The target is an exonuclease domain-containing protein from Spirurina.

Target sequence: MNPILKSLHSHVLPSFLHKFSTSYGHFAKTGSWKYLTQSASIPKIQAMNQKIPATNKQSFDYFLVLDFEATCEEGIKIMPHQEIIEFPVIQLSGENLEEVGRFHRYVRPTERPILTSFCTDLTGIVQETVANQETLPDVLNAFDKWLIDSNLINADRSMKSLFTFITCGDWDLGVLLPSEANYRNLELPEQAF

Starting minibinder, 63 residues: EPKPENYITIDPLGDGEEPGTYTFRVTKHTADPDDPDGVIETILVEVTAKPEDIEAVLRAFAQ

Backbone model:
């Protein structure tokens, strides 16, 4: 589902808020989610916010905003297994929500190496973009190194900063990554995931 | 078991009462110590806001 949500031209919008809007705006059937992708200019209106309860308050040093893209096929489950093809992570300061780092890799699919035209239309990712890239195991190793280099974990992989991932919905971390990691018998970077 | 633990999701639940607003749920996901395949979902907050105000939700959560 997330690949479908990210195929729209709204991907040219750089802000964290626009990424969330893009992720939900392709739910054309619900109607209400379309409003998340349609506007680049929004007049001042009443904000309806509430504070996080004190019992749930944690002062994260960073948020890691993650939004995968994956192989897909129109109307059916892609075989033999769905594979991550883009691994983008934006590091936001927990203090002011400014971007302070970024990890971005395209990932070469190995079980279904040729992208469908549906997938390319949806994600904007063409075959040439993934054909000579590292595979998911190598990208996970690179991500682990990036965590160390960014002072998020120590060289021994113990926690160095307090951070958490943020995703739009549960698909990326609840379904996609665990499923492909299990399919490939991969261990995920401890402490990060 | 290669399974992500301890992450936050933001989900729109539906339209808010005012035009252009949505109800968002911020949920913490943690590993279930009694089920190696299980996840505990803890609802941290539900907030009705415009999409551009999600940053304010994160600021309140981050403070």
């Amino acid at each position: 589902m997330n690949p479908i949500l990210k195929s729209l031209h709204s991907h040219v919008l750089p802000s964290f808020l626009h990424k969330f809007s893009t992720s939900y705006g392709h739910f054309a059937k619900t109607g209400s989610w379309k409003y998340l992708t349609q506007s680049a200019s929004i007049p001042k209106i009443q904000a309806m916010n509430q504070k996080i309860p004190a019992t749930n308050k944690q002062s994260f040093d960073y948020f890691l905003v993650l939004d995968f893209e994956a192989t897909c096929e129109e109307g059916i489950k892609i075989m033999p297994h769905q594979e991550i093809i883009e691994f983008p992570v934006i590091q936001l300061s927990g203090e002011n929500l400014e971007e302070v780092g970024r990890f971005h890799r395209y990932v070469r699919p190995t079980e279904r190496p040729i992208l469908t035209s549906f997938c390319t239309d949806l994600t904007g990712i063409v075959q040439e973009t993934v054909a000579n890239q590292e595979t998911l195991p190598d990208v996970l190793n690179a991500f682990d190194k990036w965590l160390i280099d960014s002072n998020l974990i120590n060289a021994d992989r113990s926690m160095k900063s307090l951070f958490t991932f943020i995703t739009c919905g549960d698909w990326d971390l609840g379904v996609l990554l665990p499923s492909e990691a299990n399919y490939r018998n991969l261990e995920l970077p401890e402490q990060a995931f | 078991e290669p399974k992500p633990e301890n992450y936050i999701t933001i989900d729109p639940l539906g339209d808010g009462e005012e035009p252009g607003t949505y109800t968002f749920r911020v949920t913490k996901h943690t590993a279930d110590p009694d089920d190696p395949d299980g996840v505990i979902e803890t609802i941290l907050v539900e907030v009705t806001a415009k999409p551009e105000d999600i940053e304010a939700v994160l600021r309140a959560f981050a403070q």

All structures, and every judgment of whether a substitution helps, harms or preserves binding, are computed rather than measured.

Step 1 introduces Thr48→Val/Leu58→Tyr into the starting binder, the initial template. Thr48, in strand 3, has no steady target contact, while Leu58, in the helix, rests against target Ile166. Predicted affinity falls sharply, and the template is retained. The variant cannot be placed reliably on the target. Tyrosine may be too bulky at position 58, but the two substitutions are not separated.

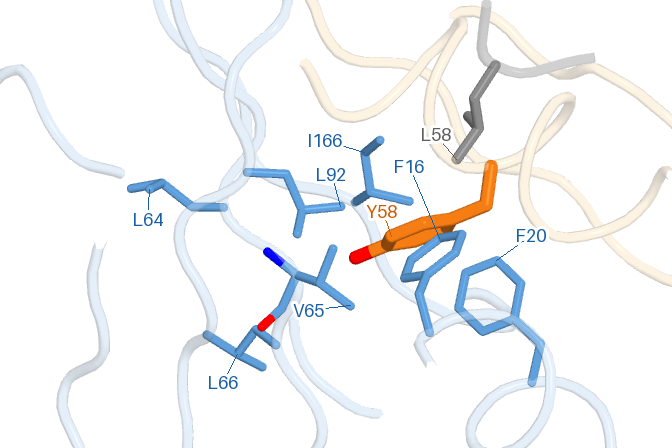
Leu58→Tyr, overlaid on the earlier pose near target Phe16, Phe20, Leu92 and Ile166, with the old side chain gray, the new one orange and target residues blue. The close-ups each come from a single predicted structure, whose polar contacts are dashed; only those that persist from model to model count as bonds in the text.

Step 2, Pro4→Val, replaces a residue of the binder's N-terminal loop that touches target Leu173, Pro178, Leu188 and Phe193. The modelled association improves, and this variant becomes the template. The binder shifts, and Val4 keeps all these partners except Leu188. Valine plausibly suits this nonpolar patch while freeing the backbone from the proline ring.

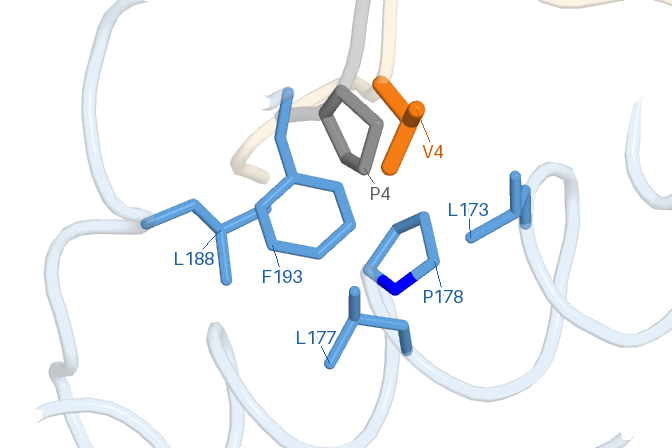
Pro4→Val beside target Leu173, Pro178, Leu188 and Phe193.

Step 3 tests Gln63→Ser at the binder's C-terminus, where glutamine shares a backbone hydrogen bond with target Lys57. Predicted affinity stays about the same, so the template stands. Ser63 only grazes target Ile52, while binder Pro12 gains contact with target Tyr24. The terminal hydrogen bond appears dispensable in this pose.

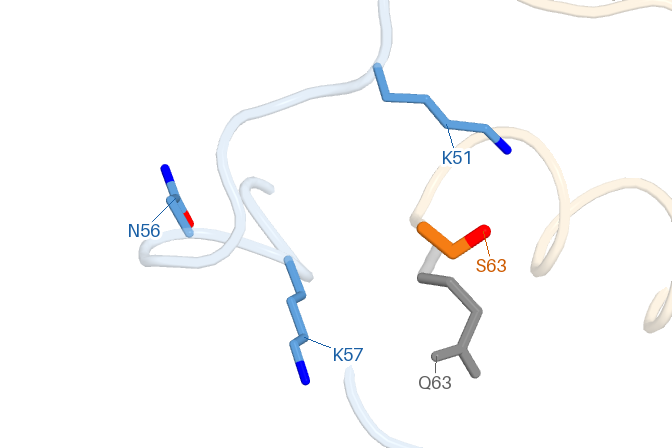
Gln63→Ser near target Lys51, Asn56 and Lys57.

Step 4 is Ile10→Trp in strand 1, where isoleucine lies against target Ile166 and pairs its backbone with target Thr167 and Gly169. The variant is predicted to bind far worse and is dropped. No dependable pose emerges. The large indole probably cannot fit without disrupting the strand pairing.

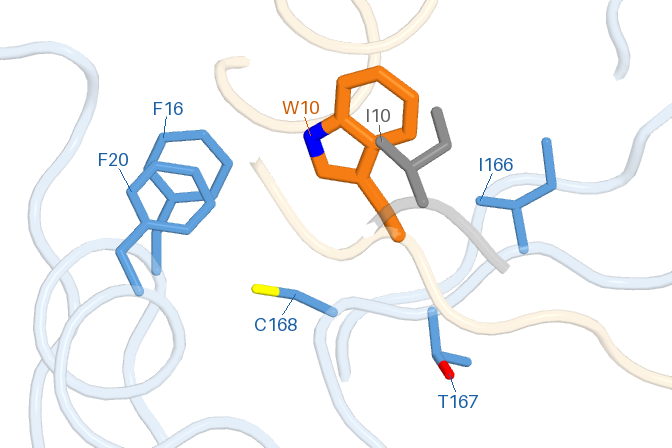
Ile10→Trp among target Phe16, Phe20, Ile166 and Thr167.

Step 5, Phe24→Tyr, adds a hydroxyl to a strand 2 residue lacking steady target contact. The resulting binder is expected to grip more firmly and becomes the template. Its Tyr24 also lacks a steady partner, but the pose moves. Binder Glu18 and Thr21 reach target Met48, and binder Val39 reaches target Trp33, while binder Pro12, Tyr22 and Pro51 lose contacts. No direct interaction explains the gain.

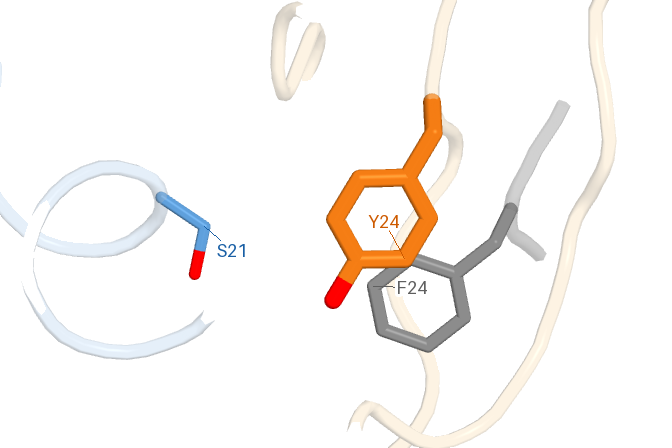
Phe24→Tyr near target Ser21.

Step 6 makes Leu58→Val in the helix, where leucine now touches target Leu97. The variant behaves much like the template in the predictions and is not adopted. Val58 contacts target Phe63, Leu97 and Ile166, suggesting that this hydrophobic surface accepts a smaller aliphatic residue without preferring it.

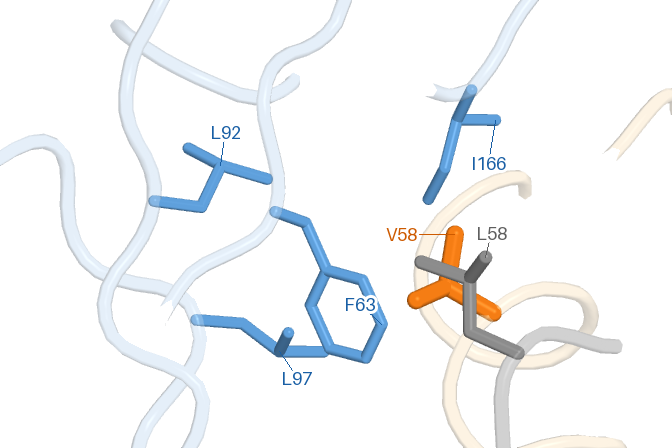
Leu58→Val beside target Phe63, Leu92, Leu97 and Ile166.

Step 7 combines Glu18→Phe/Tyr24→Arg. The binder's loop residue Glu18 touches target Met48, and its Tyr24 has no persistent partner. Computed affinity drops steeply, leaving the template in place. The bound arrangement is uncertain, so contacts offer no explanation. Exchanging an aromatic strand residue for a charged one may disturb the binder's fold, although Phe18 could also be responsible.

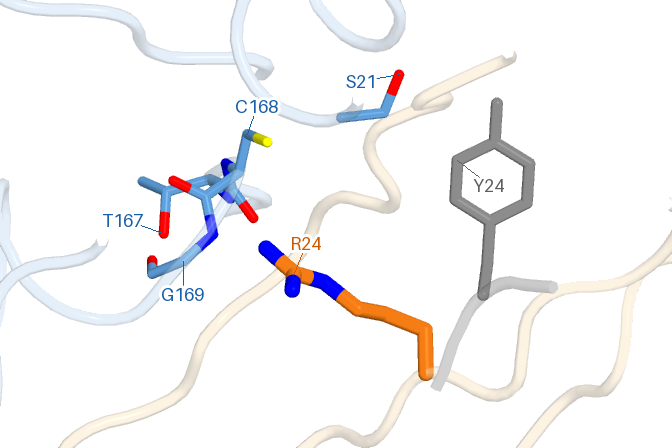
Tyr24→Arg, overlaid on the earlier pose near target Ser21, Thr167, Cys168 and Gly169.

Step 8 applies Pro12→Ile/Glu55→Phe. Pro12, in strand 1, just brushes target Cys168, and helical Glu55 meets target Leu97. The modelled association roughly holds, and the template is kept. Ile12 contacts target Phe20, while Phe55 sits among target Phe16, Val65, Leu92 and Leu97. The binder also shifts and gives up contacts with target Met48 and Trp33, which may offset the added hydrophobic packing.

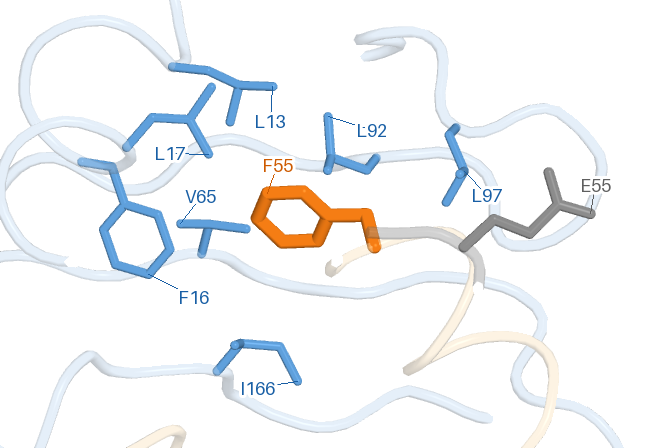
Glu55→Phe among target Phe16, Leu17, Val65, Leu92 and Leu97.

Step 9, Glu1→Met, alters the binder's first residue, which lies against target Trp33, Pro178 and Asn182. It leaves predicted affinity essentially as it is and is not carried forward. Methionine touches the same residues, so charge seems to matter little here.

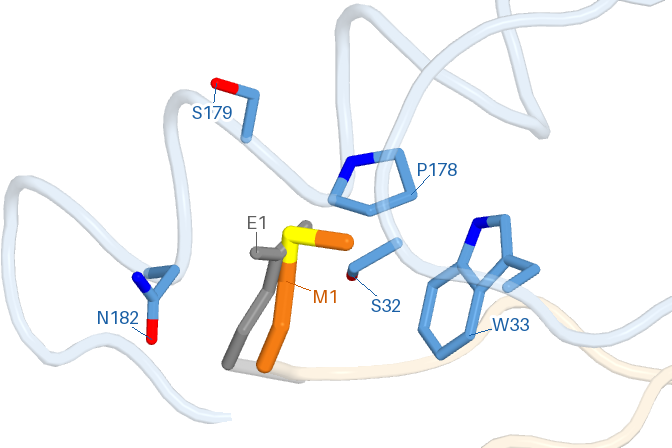
Glu1→Met near target Trp33, Pro178 and Asn182.

Step 10 is Ile8→Phe in strand 1. Isoleucine contacts target Thr164 and Ile166 and forms backbone hydrogen bonds with target Phe165 and Thr167. The variant is rejected, with much weaker predicted binding. Phe8 retains the backbone bonds but trades target Ile166 for Phe60, and in the shifted pose binder Tyr7 loses its hydrogen bond to target Asp170. The ring probably fits poorly where a β-branched side chain supports the paired strands.

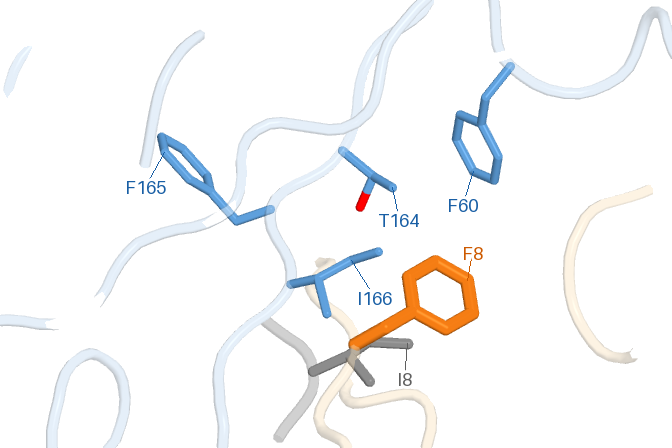
Ile8→Phe beside target Phe60, Thr164, Phe165 and Ile166.

Step 11 introduces Asp15→Pro/Glu55→Leu. Asp15, in strand 1, makes no stable target contact, while Glu55 touches target Leu97. The pair yields a firmer predicted grip, and both substitutions enter the template. Pro15 meets target Tyr24 and Leu55 meets target Leu17, while binder Pro12 and Leu58 gain target Phe20 and Phe63, respectively. Replacing carboxylates with nonpolar groups likely suits these surfaces, but neither substitution can be credited alone.

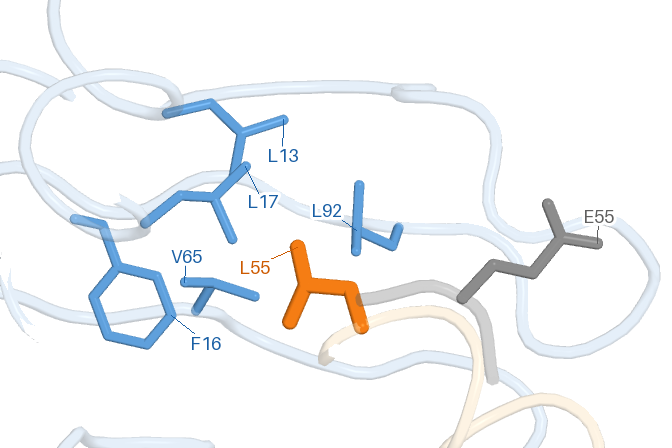
Glu55→Leu, with the old binder overlaid on the new pose, near target Leu13, Phe16 and Leu17.

Step 12, Glu46→Gln, neutralizes a strand 3 residue that contacts target Ile42 and Lys44 and pairs with the backbone of target Pro43 and Ile45. The variant is computed to be about equivalent, and the template stays. The pose changes and Gln46 has no lasting target contact, which suggests that this local pairing contributes little overall.

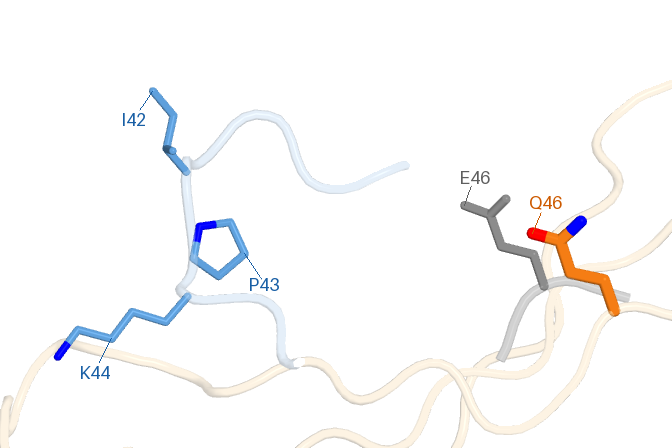
Glu46→Gln near target Ile42, Pro43 and Lys44.

Step 13 reverses a charge with Glu5→Lys, at a loop position that only skims target Phe193. Predicted affinity rises, making this the template. Lys5 forms a backbone hydrogen bond with Phe193, and binder Asn6 gains packing against target Thr164 and hydrogen bonds to the backbone of target Phe165 and Ala192. Binder Asp37 and Val39 lose some contacts. No Lys5 salt bridge to the target appears, so the benefit may come from a better-seated loop.

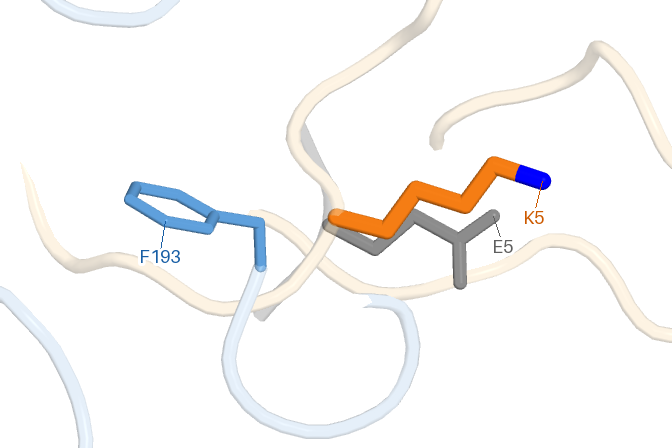
Glu5→Lys beside target Phe193.

Step 14 tests Tyr24→Met in binder strand 2. In the current template, this tyrosine rests on target Phe20 and hydrogen-bonds to its backbone. The modelled association deteriorates greatly, and tyrosine is retained. Met24 still touches Phe20 but loses the hydrogen bond, the pose shifts, and binder Asn6 loses bonds to target Phe165, Ala192 and Phe193. Since tyrosine also outranks phenylalanine, its hydroxyl may help set the binder's position.

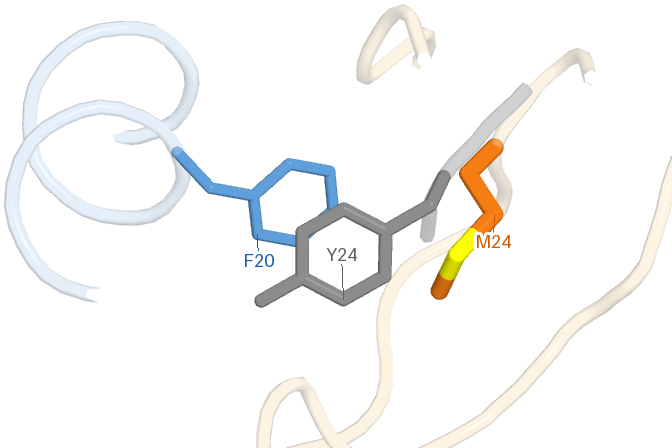
Tyr24→Met beside target Phe20.

Step 15, Asn6→Phe, replaces a loop residue that hydrogen-bonds with target Phe163, Thr164, Phe165, Ala192 and Phe193. The substitution weakens predicted affinity and is set aside. Phe6 lies against target Phe60 and Thr164 without those bonds, and the new packing apparently fails to compensate for the polar network.

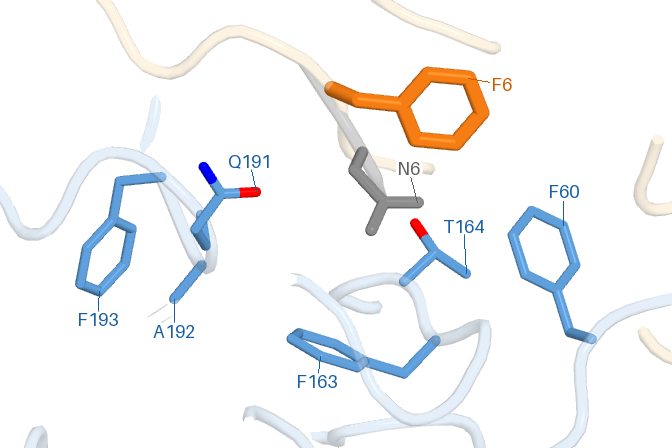
Asn6→Phe among target Phe60, Phe163, Thr164, Ala192 and Phe193.

Step 16 makes Pro2→Glu in the N-terminal loop, where proline contacts target Ala181, Asn182 and Leu188. The variant is expected to bind worse and is discarded. Glu2 keeps these partners, adds target Glu187, and forms hydrogen bonds with Asn182 and Leu188. However, binder Glu1 loses target Pro178, and binder Asn6 loses bonds involving target Phe163 and Thr164. Proline's rigidity may help organize the loop.

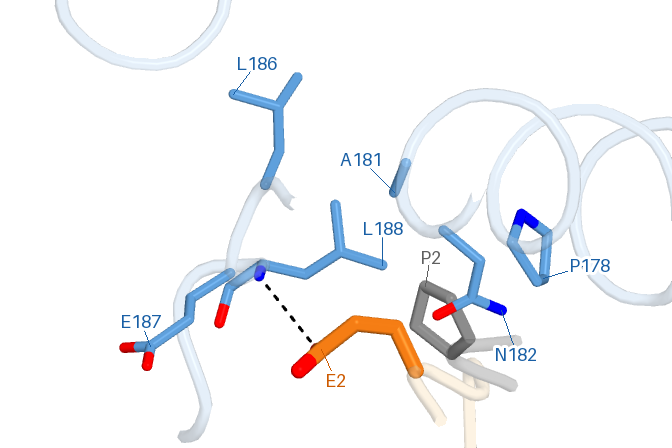
Pro2→Glu near target Ala181, Asn182, Glu187 and Leu188.

The best design overall is the template from step 13, carrying Pro4→Val/Glu5→Lys/Asp15→Pro/Phe24→Tyr/Glu55→Leu. It is predicted to bind far better than the starting binder, and its interface is modelled with confidence.

Final sequence: EPKVKNYITIDPLGPGEEPGTYTYRVTKHTADPDDPDGVIETILVEVTAKPEDILAVLRAFAQ

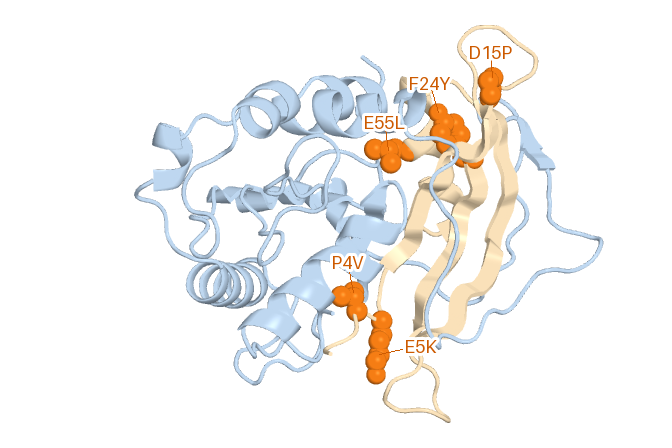
The final complex, with the target pale blue, the binder pale orange and side chains that differ from the start as orange spheres.

The predictions favor a binder whose strand 1 pairs with the target backbone from Phe165 to Gly169, with isoleucines at binder positions 8 and 10 against target Ile166. In the preceding loop, they favor a rigid Pro2, a compact nonpolar Val4 against target Leu173 and Phe193, lysine over glutamate at position 5, and the hydrogen-bonding Asn6. Binder position 24 does best with tyrosine, which in the final model offers target Phe20 both a ring and a hydroxyl. The helix presents aliphatic side chains: Leu55 toward target Phe16 and Leu17, and leucine or valine at position 58 toward target Phe63, Leu97 and Ile166. Support for Leu55 is shared with binder Pro15.

The predictions disfavor large aromatic residues at binder positions 6, 8 and 10, and possibly 58, as well as glutamate at position 2 and the tested alternatives to tyrosine at position 24. The substitutions tried at positions 1, 46 and 63 matter little. Added local contacts do not by themselves improve predicted binding, particularly when contacts elsewhere are lost.